# Shaping an antibody against a Rhizocola hellebori carrier domain-containing protein

The target is a carrier domain-containing protein from Rhizocola hellebori: MVQDTISDVVIEILARHTGLAPEEITPSLYVRDDLGLDSIDAAEIMLVLEKRTGRRCEVDEARTINTVSDIIATISSGSTA

The starting antibody Fv, numbered sequentially along each chain: VH: QVQLVQSGAEVKKPGSSVKVSCKASGGSFNNNQFSWVRQAPGQGLEWMGWINQKQDVQNYAQKFQGRVIITADESSNTAYMELNSLKSEDTAVYYCAKKLGRRRRRRRRRRRRSTFIWGQGTMVTVSS VL: DIVLTQTPLSLPVSLGDQASISCRSSQSFKLFNDDNVFHWYLQKPGQSPKLLIYKTSNRYSGVPDRFSGSGSGTDFTLKISRVEAEDLGVYFCSQFIFHIPITFGAGTKLELK

Folding the sequences together gives this model.
């Protein structure tokens, strides 16, 4: 399904960035407190996501991202638009 | 401590190309991210582009799109910047910069910090 | 499209003075529930930029405590409590921008009166 495919892409990108195994990256994890990602990591990851998915995340959308599932939801919603 | 060592100065004719290398040593990081920035004499800093080799992604400033090629070799931890169709206004010092992050100490106790370190710069002079 | 505006562009000082340099971003944003962060660099003639302050207020290794950074949102400041001769040069602010990983201010030249 399209949402499941986007979830796999997000998890893969986060795994490559953090060095964690994909199995360690679950949707409920907080990007800052659990994955240790700061705003510079965030800008990097969102650029990679844009290049891989074609979905550009806007500034207003990025402000609400706190968890892995928030990333997935944000990218998925743009894909349906 | 991480160090970036760039290739030496070059003198080029208009219309030619230059390829500058940037070798990173002294650190262990999981991403191979490099940025390239230039500074014309007496001018400010101008970002040219960026590569993340682990993610297989490059991004170039629009001004340089089509003229710049940024690559990296993970095995040697070396990034390259090639600038084609050189003009006199491309005369500048070219810097590589690498994102530094600390390894997460037990993941829970220490946040990853993102900073950049810079190479020593490579003077490229374009003149007839 | 993102612009960092540094003020002043030139800052004449006497040794021992306090100095203050401002950097303003044309846009404010927060990524991963973390403020966008500013870095400060010093570039001496013939040298590459050297990191002074990362993530707004953190001094890089070996940077004297007379340097301090502060700010939030779009407005950021670098302060030097007592300027020394080795502090002279051009100061650049830098911001990690959502669609362009690194953006720089035009620089502030700290120079003797």
């Amino acid at each position: 399904m399209v949402q499941d495919t986007i979830s796999d892409v997000v998890i893969e990108i986060l795994a490559r960035h953090t060095g964690l195994a994909p199995e360690e990256i679950t949707p409920s994890l907080y990007v800052r407190d659990d994955l240790g990602l700061d705003s510079i990591d965030a800008a990097e990851i969102m650029l990679v996501l844009e290049k891989r998915t074609g979905r550009r995340c806007e500034v207003d959308e990025a402000r609400t991202i706190n968890t892995v599932s928030d990333i997935i939801a944000t990218i998925s919603s743009g894909s349906t638009a | 401590q991480v160090q970036l060592v760039q290739s030496g100065a070059e003198v080029k004719k208009p219309g030619s190309s230059v390829k500058v290398s940037c070798k990173a040593s002294g650190g262990s990081f999981n991403n191979n991210q490099f940025s390239w920035v230039r500074q014309a004499p007496g001018q400010g800093l101008e970002w040219m582009g960026w590569i993340n080799q682990k993610q297989d992604v490059q991004n170039y400033a629009q001004k340089f799109q089509g003229r710049v090629i940024i690559t990296a070799d993970e095995s040697s931890n070396t990034a390259y910047m090639e600038l084609n169709s050189l003009k006199s206004e491309d005369t500048a010092v070219y810097y590589c910069a690498k994102k530094l992050g600390r390894r997460r100490r037990r993941r829970r106790r220490r946040r990853r910090r993102s900073t950049f370190i810079w190479g020593q710069g490579t003077m490229v002079t374009v003149s007839s | 499209d993102i612009v960092l505006t540094q003020t002043p562009l030139s800052l004449p000082v006497s040794l021992g003075d306090q100095a203050s340099i401002s950097c303003r971003s044309s846009q404010s944003f927060k990524l991963f529930n973390d403020d966008n962060v500013f870095h400060w660099y010093l570039q001496k003639p013939g040298q590459s930029p050297k990191l002074l302050i990362y993530k707004t207020s953190n001094r890089y290794s070996g940077v004297p405590d007379r340097f301090s950074g502060s700010g939030s949102g779009t407005d950021f400041t670098l302060k030097i409590s007592r300027v020394e001769a080795e502090d002279l040069g051009v100061y650049f602010c830098s911001q990690f921008i959502f669609h362009i990983p690194i953006t720089f201010g035009a620089g502030t030249k700290l120079e003797l009166k």

Every structure and binding outcome here is a computed prediction, and none has been measured.

## The light-chain loops and CDR-H2

Does heavy-chain R107->L / light-chain L31->D at least match the template, the best design so far? No, its predicted binding falls short. R107 has no lasting target contact, while L31 rests against target S39, A42 and A43. The variant cannot be placed reliably, perhaps because that largely nonpolar patch poorly accommodates a charge.

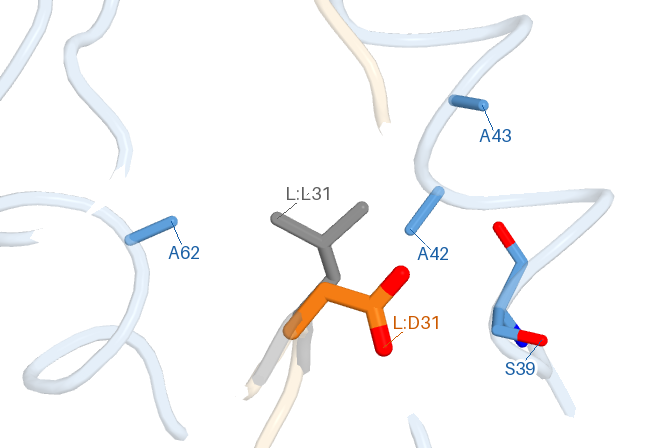
Light-chain L31->D beside target S39, A42, A43 and A62, with the old side chain gray, the new one orange and target residues blue. Here and below, any dashes link polar atoms that lie close in one sampled model; some don't hold up in repeat predictions, and the text doesn't count them.

What does heavy-chain Q33->L / K54->T do to binding? It improves it in the model, and this variant becomes the template. L33 still lies against target E44 but cannot hydrogen-bond to it as glutamine did; heavy-chain N52 now does. T54 packs against target R16, and removing a lysine beside that arginine may ease repulsion. Either substitution could be responsible.

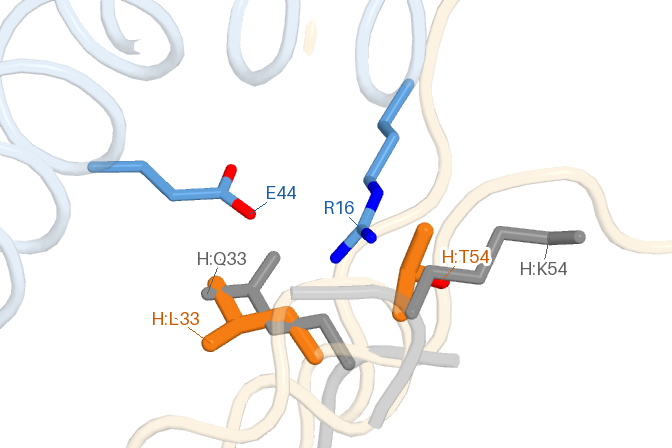
Heavy-chain Q33->L / K54->T with target R16 and E44.

Is heavy-chain R111->G / light-chain F96->T worse than the template? No, it is predicted to be equivalent, and the template stays. R111 only grazed target G36. Threonine at 96, in CDR-L3, keeps target I40 but loses A43, so the ring appears dispensable here.

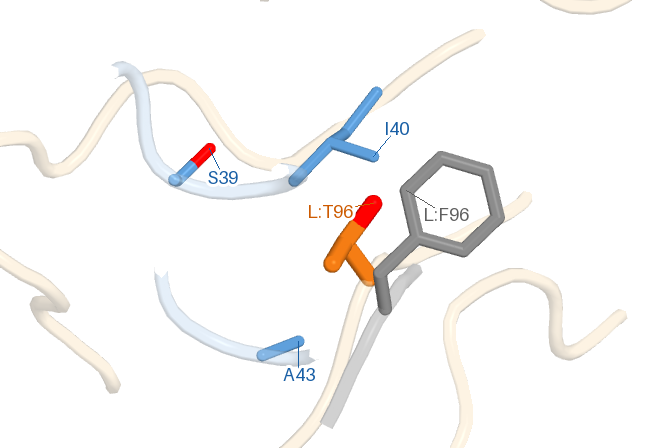
Light-chain F96->T with target S39, I40 and A43.

Is light-chain K30->E / F96->E good or bad for binding? Very bad, by prediction. K30 lay against target R63, and F96 against I40 and A43, but the variant has no dependable binding geometry. Burying glutamate against those nonpolar residues is a plausible cost, though the two substitutions are not separated.

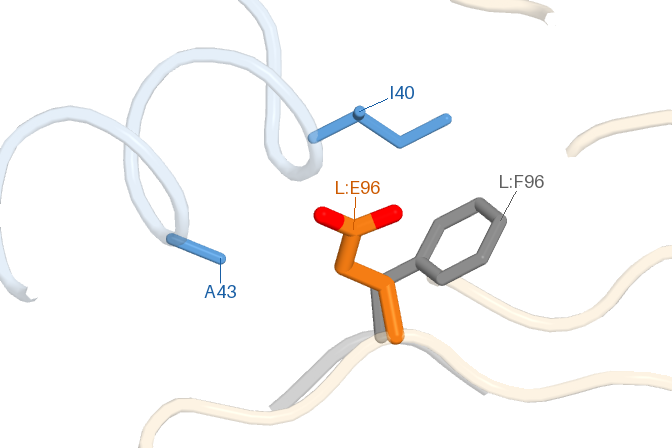
Light-chain F96->E with target I40 and A43.

Would heavy-chain V57->G / light-chain P101->G hold the target more firmly? No, less firmly in the model. V57, in CDR-H2, covered target V48 and K51, whereas glycine just skims L47 and K51. Nearby, heavy-chain T54 loses target R16 and Q55 loses I13. Light-chain position 101 gives up a faint touch on target L47. Lost packing and looser loops may both contribute.

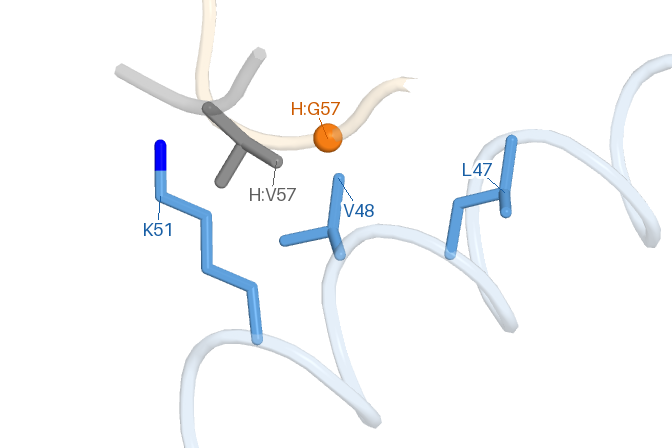
Heavy-chain V57->G with target L47, V48 and K51.

## Around target R32, D38 and S39

How does light-chain D34->S / K55->R bind compared with the template? It is predicted to bind more weakly. Light-chain D34, in CDR-L1, packed against target R32 and S39 and hydrogen-bonded to the S39 backbone; serine merely brushes R32. Arginine at 55 keeps lysine's charge, yet its contact with target D38 becomes marginal.

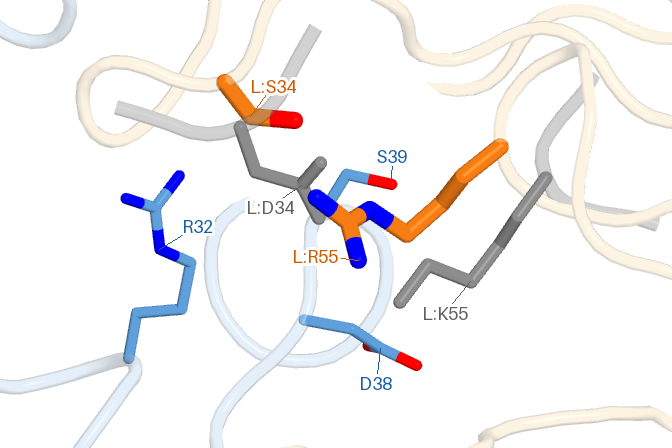
Light-chain D34->S / K55->R with target R32, D38 and S39.

Does heavy-chain R111->V / light-chain D34->P reach the template's standard? No, it falls far short, with no reliable modelled placement. Since losing R111 was tolerated earlier, suspicion falls on proline, which removes the aspartate's hydrogen bonding and constrains the loop backbone.

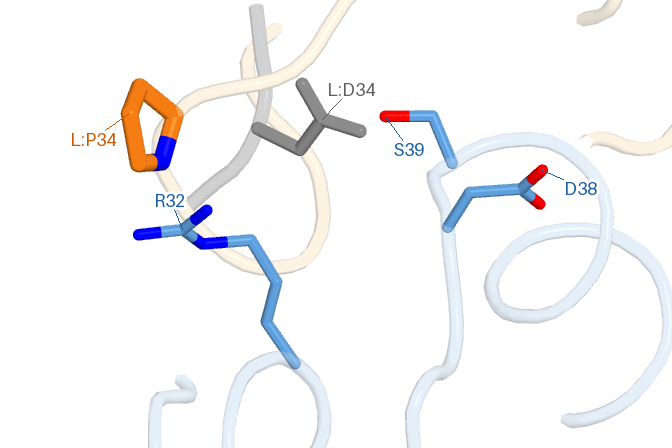
Light-chain D34->P with target R32, D38 and S39.

What does heavy-chain S114->Y / light-chain D34->K do to binding? It impairs predicted binding. S114, in CDR-H3, hydrogen-bonded to target D38 and packed against I40; the bulky tyrosine loses those bonds and hardly reaches I40. Lysine at 34 drops the bond to target S39 and sets a positive charge beside R32.

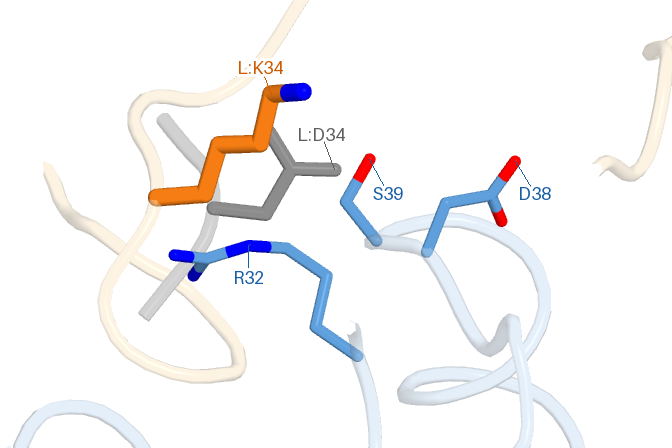
Light-chain D34->K with target R32, D38 and S39.

## The nonpolar surfaces and their edges

Is light-chain F32->W / H99->R worse than the template? No, the two are computed to be equivalent, so the template stays. F32 sits among target V31, L37, A42, M46, I65 and I71. Tryptophan keeps them all, adding I45 and backbone hydrogen bonds to A62 and R63. Arginine at 99 forms a salt bridge with target E50 but brings like charge near R56, so gains and costs may cancel.

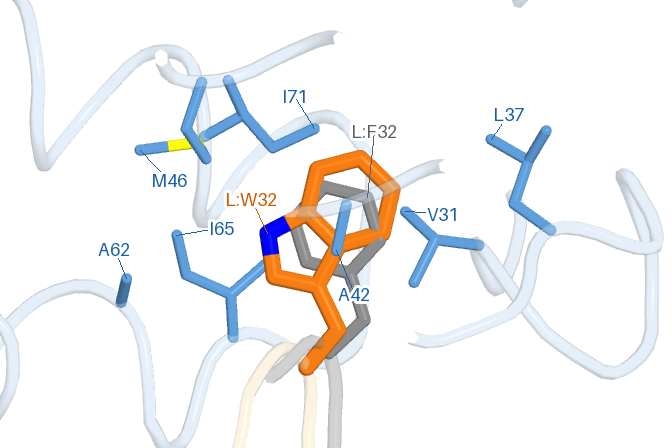
Light-chain F32->W with target V31, L37, A42, M46, A62, I65 and I71.

Is heavy-chain Q55->F / light-chain L31->F good or bad for binding? Good, the model predicts, and both enter the template. F55 gives up glutamine's hydrogen bond to the target I13 backbone but still packs against I13, R16 and V48, a largely nonpolar surface that plausibly suits a ring. Light-chain position 31 shifts from target A43 to A42 and A62.

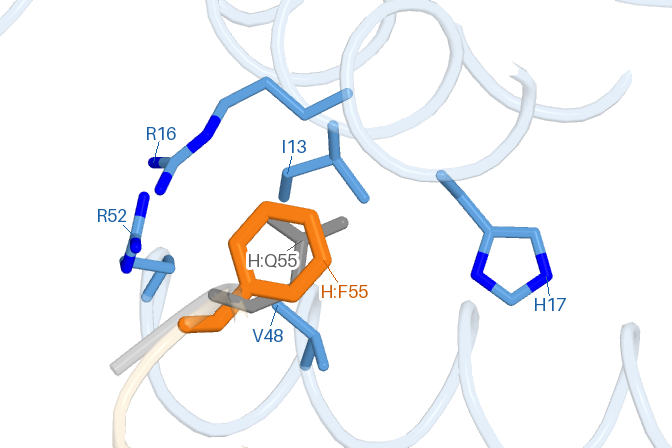
Heavy-chain Q55->F with target I13, R16, H17, V48 and R52.

Would heavy-chain R106->N / light-chain F31->Y grip the target more firmly? No, about as firmly by prediction, and neither is kept. R106 had only glancing contact with target L20 and E24, which asparagine loses. Tyrosine retains target A42 and A62 and adds S39, without evident benefit.

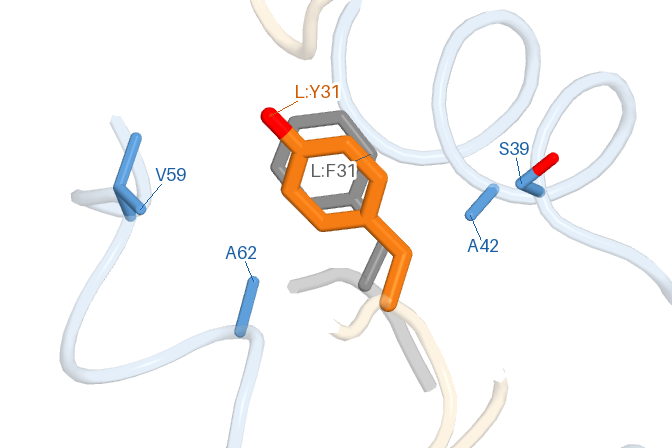
Light-chain F31->Y with target S39, A42, V59 and A62.

How does heavy-chain F55->L / light-chain V37->T compare with the template? Its modelled binding is weaker. Leucine keeps target V48 but leaves I13 and R16 for H17 and E44. Position 37 only grazes target S39 either way, which points toward the lost ring, although light-chain D34 also ends up near the like-charged target D38.

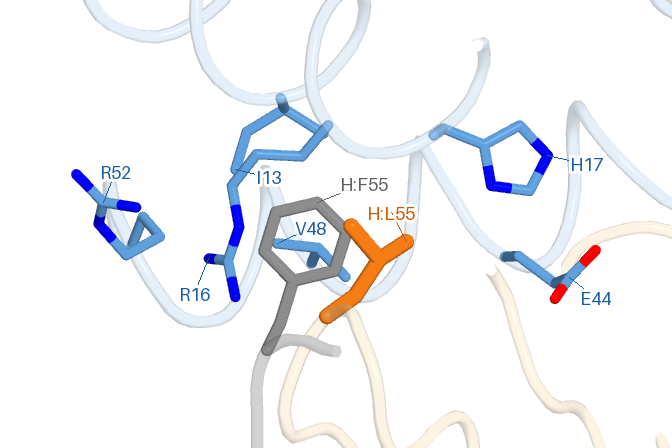
Heavy-chain F55->L with target I13, R16, H17, E44, V48 and R52.

Does heavy-chain G101->K / light-chain F31->L at least match the template? Yes, it is predicted to surpass it and becomes the new template. Glycine at 101, in CDR-H3, made no lasting contact; lysine forms a salt bridge with target D41 and hydrogen-bonds to the G36 backbone. Light-chain 31 returns to leucine, keeping target A62 and trading A42 for S39. The new charge pair is the likelier explanation, though this step does not isolate it.

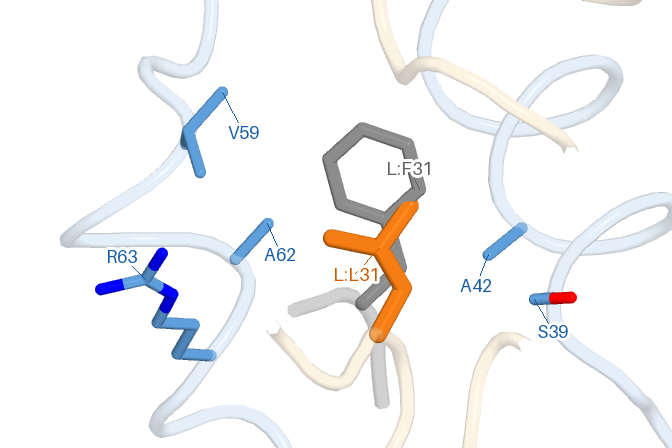
Light-chain F31->L with target S39, A42, V59, A62 and R63.

What does heavy-chain N52->D / light-chain F96->I do to binding? It impairs it in the model. N52 hydrogen-bonded to target E44, and aspartate replaces that bond with a probably repulsive meeting of negative charges. Isoleucine at 96 moves from target S39 and A43 to I40, resembling the threonine tolerated earlier, so the aspartate is the stronger suspect.

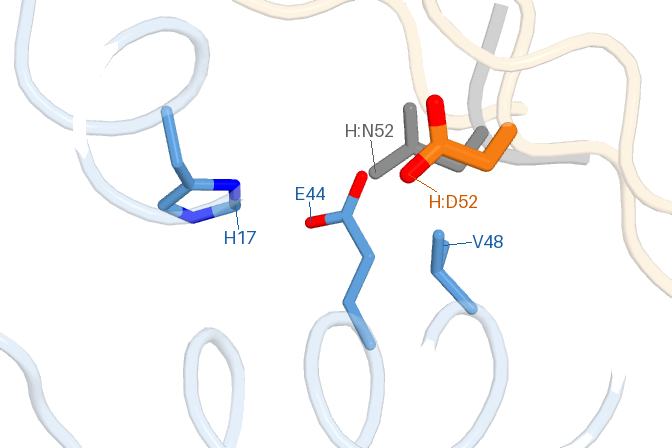
Heavy-chain N52->D with target H17, E44 and V48.

Is heavy-chain T54->E / light-chain F32->M worse than the template? Yes, it is predicted to be far worse. E54 keeps the backbone hydrogen bond to target R16, and M32 retains the ring's contacts except target L37. Heavy-chain W50, F55 and K99 lose target A43, H17 and E44, respectively. Flexible methionine may fill the pocket less well, but the contacts do not fully explain so large a drop.

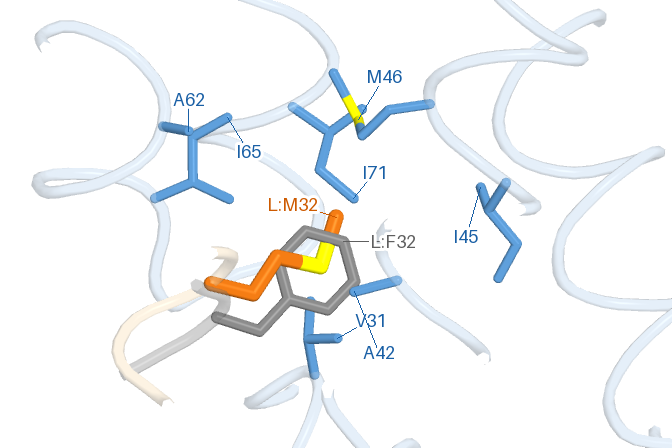
Light-chain F32->M with target V31, A42, I45, M46, A62, I65 and I71.

## The rim of the interface

Is heavy-chain N30->S / N32->L good or bad for binding? Bad, according to the prediction. Neither CDR-H1 position holds a steady target contact before or after, so contacts offer no explanation.

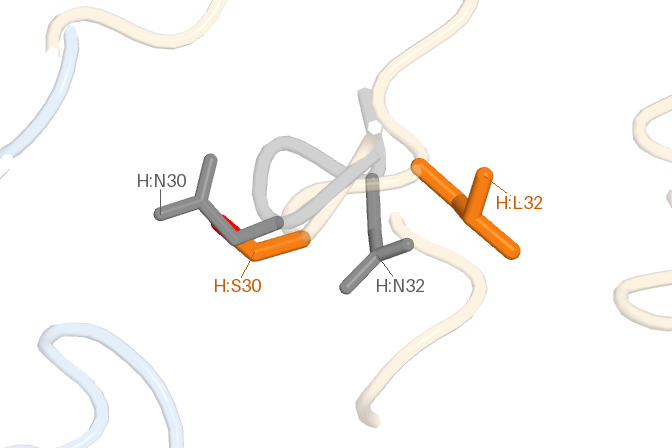
Heavy-chain N30->S / N32->L, with no target residue close enough to draw.

Would heavy-chain N30->S / light-chain I100->L hold the target more firmly? No, about as firmly in the model, and the template stays. Neither position steadily touches the target, though light-chain D34 loses its salt bridge with target R32. Since N30->S is tolerated here, N32->L probably caused the preceding loss, perhaps by altering loop shape.

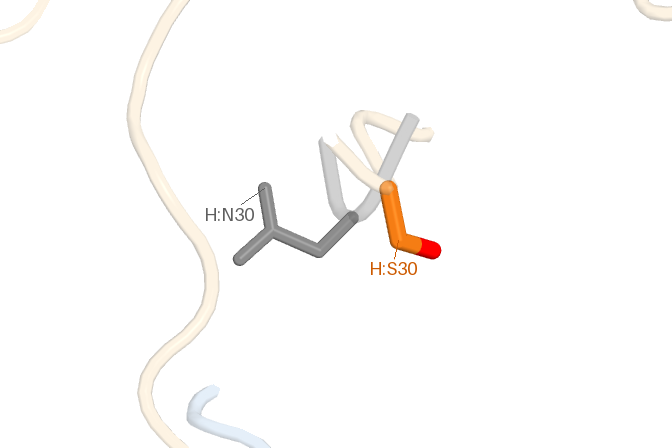
Heavy-chain N30->S, with no target residue close enough to draw.

## What the target favors

The best design carries heavy-chain Q33->L / K54->T / Q55->F / G101->K and the original light chain. It is predicted to bind far better than the start, with moderate confidence in its interface.

Its sequence is: VH: QVQLVQSGAEVKKPGSSVKVSCKASGGSFNNNLFSWVRQAPGQGLEWMGWINQTFDVQNYAQKFQGRVIITADESSNTAYMELNSLKSEDTAVYYCAKKLKRRRRRRRRRRRRSTFIWGQGTMVTVSS VL: DIVLTQTPLSLPVSLGDQASISCRSSQSFKLFNDDNVFHWYLQKPGQSPKLLIYKTSNRYSGVPDRFSGSGSGTDFTLKISRVEAEDLGVYFCSQFIFHIPITFGAGTKLELK

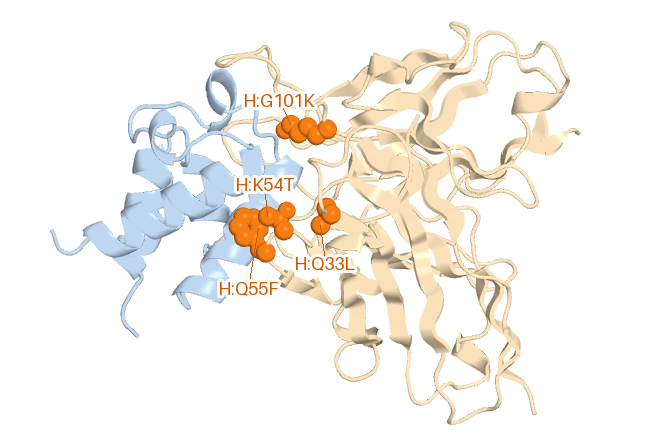
The final complex, with the target pale blue, the binder pale orange and side chains that differ from the start as orange spheres.

Because substitutions came in pairs, single-position preferences are inferences. The predictions favor an aromatic ring at light-chain 32 in the pocket around target V31, L37 and M46, and another at heavy-chain 55 over target I13, R16 and V48. Heavy-chain V57 adds nonpolar packing on target L47 and V48. Light-chain 31 accepts leucine or an aromatic, and 96 accepts phenylalanine or threonine.

On the polar side, they favor heavy-chain K99 and K101 at target D41, neutral N52 and L33 at target E44, T54 beside target R16, and a small S114 bonding to target D38. Light-chain 34 does best as aspartate, near target R32 and S39.

The models argue against acidic residues at light-chain 31 and 96 or heavy-chain 52, glycine at heavy-chain 57, and trading the rings at light-chain 32 or heavy-chain 55 for aliphatic side chains. Heavy-chain N32 also seems worth keeping, even without a steady target contact.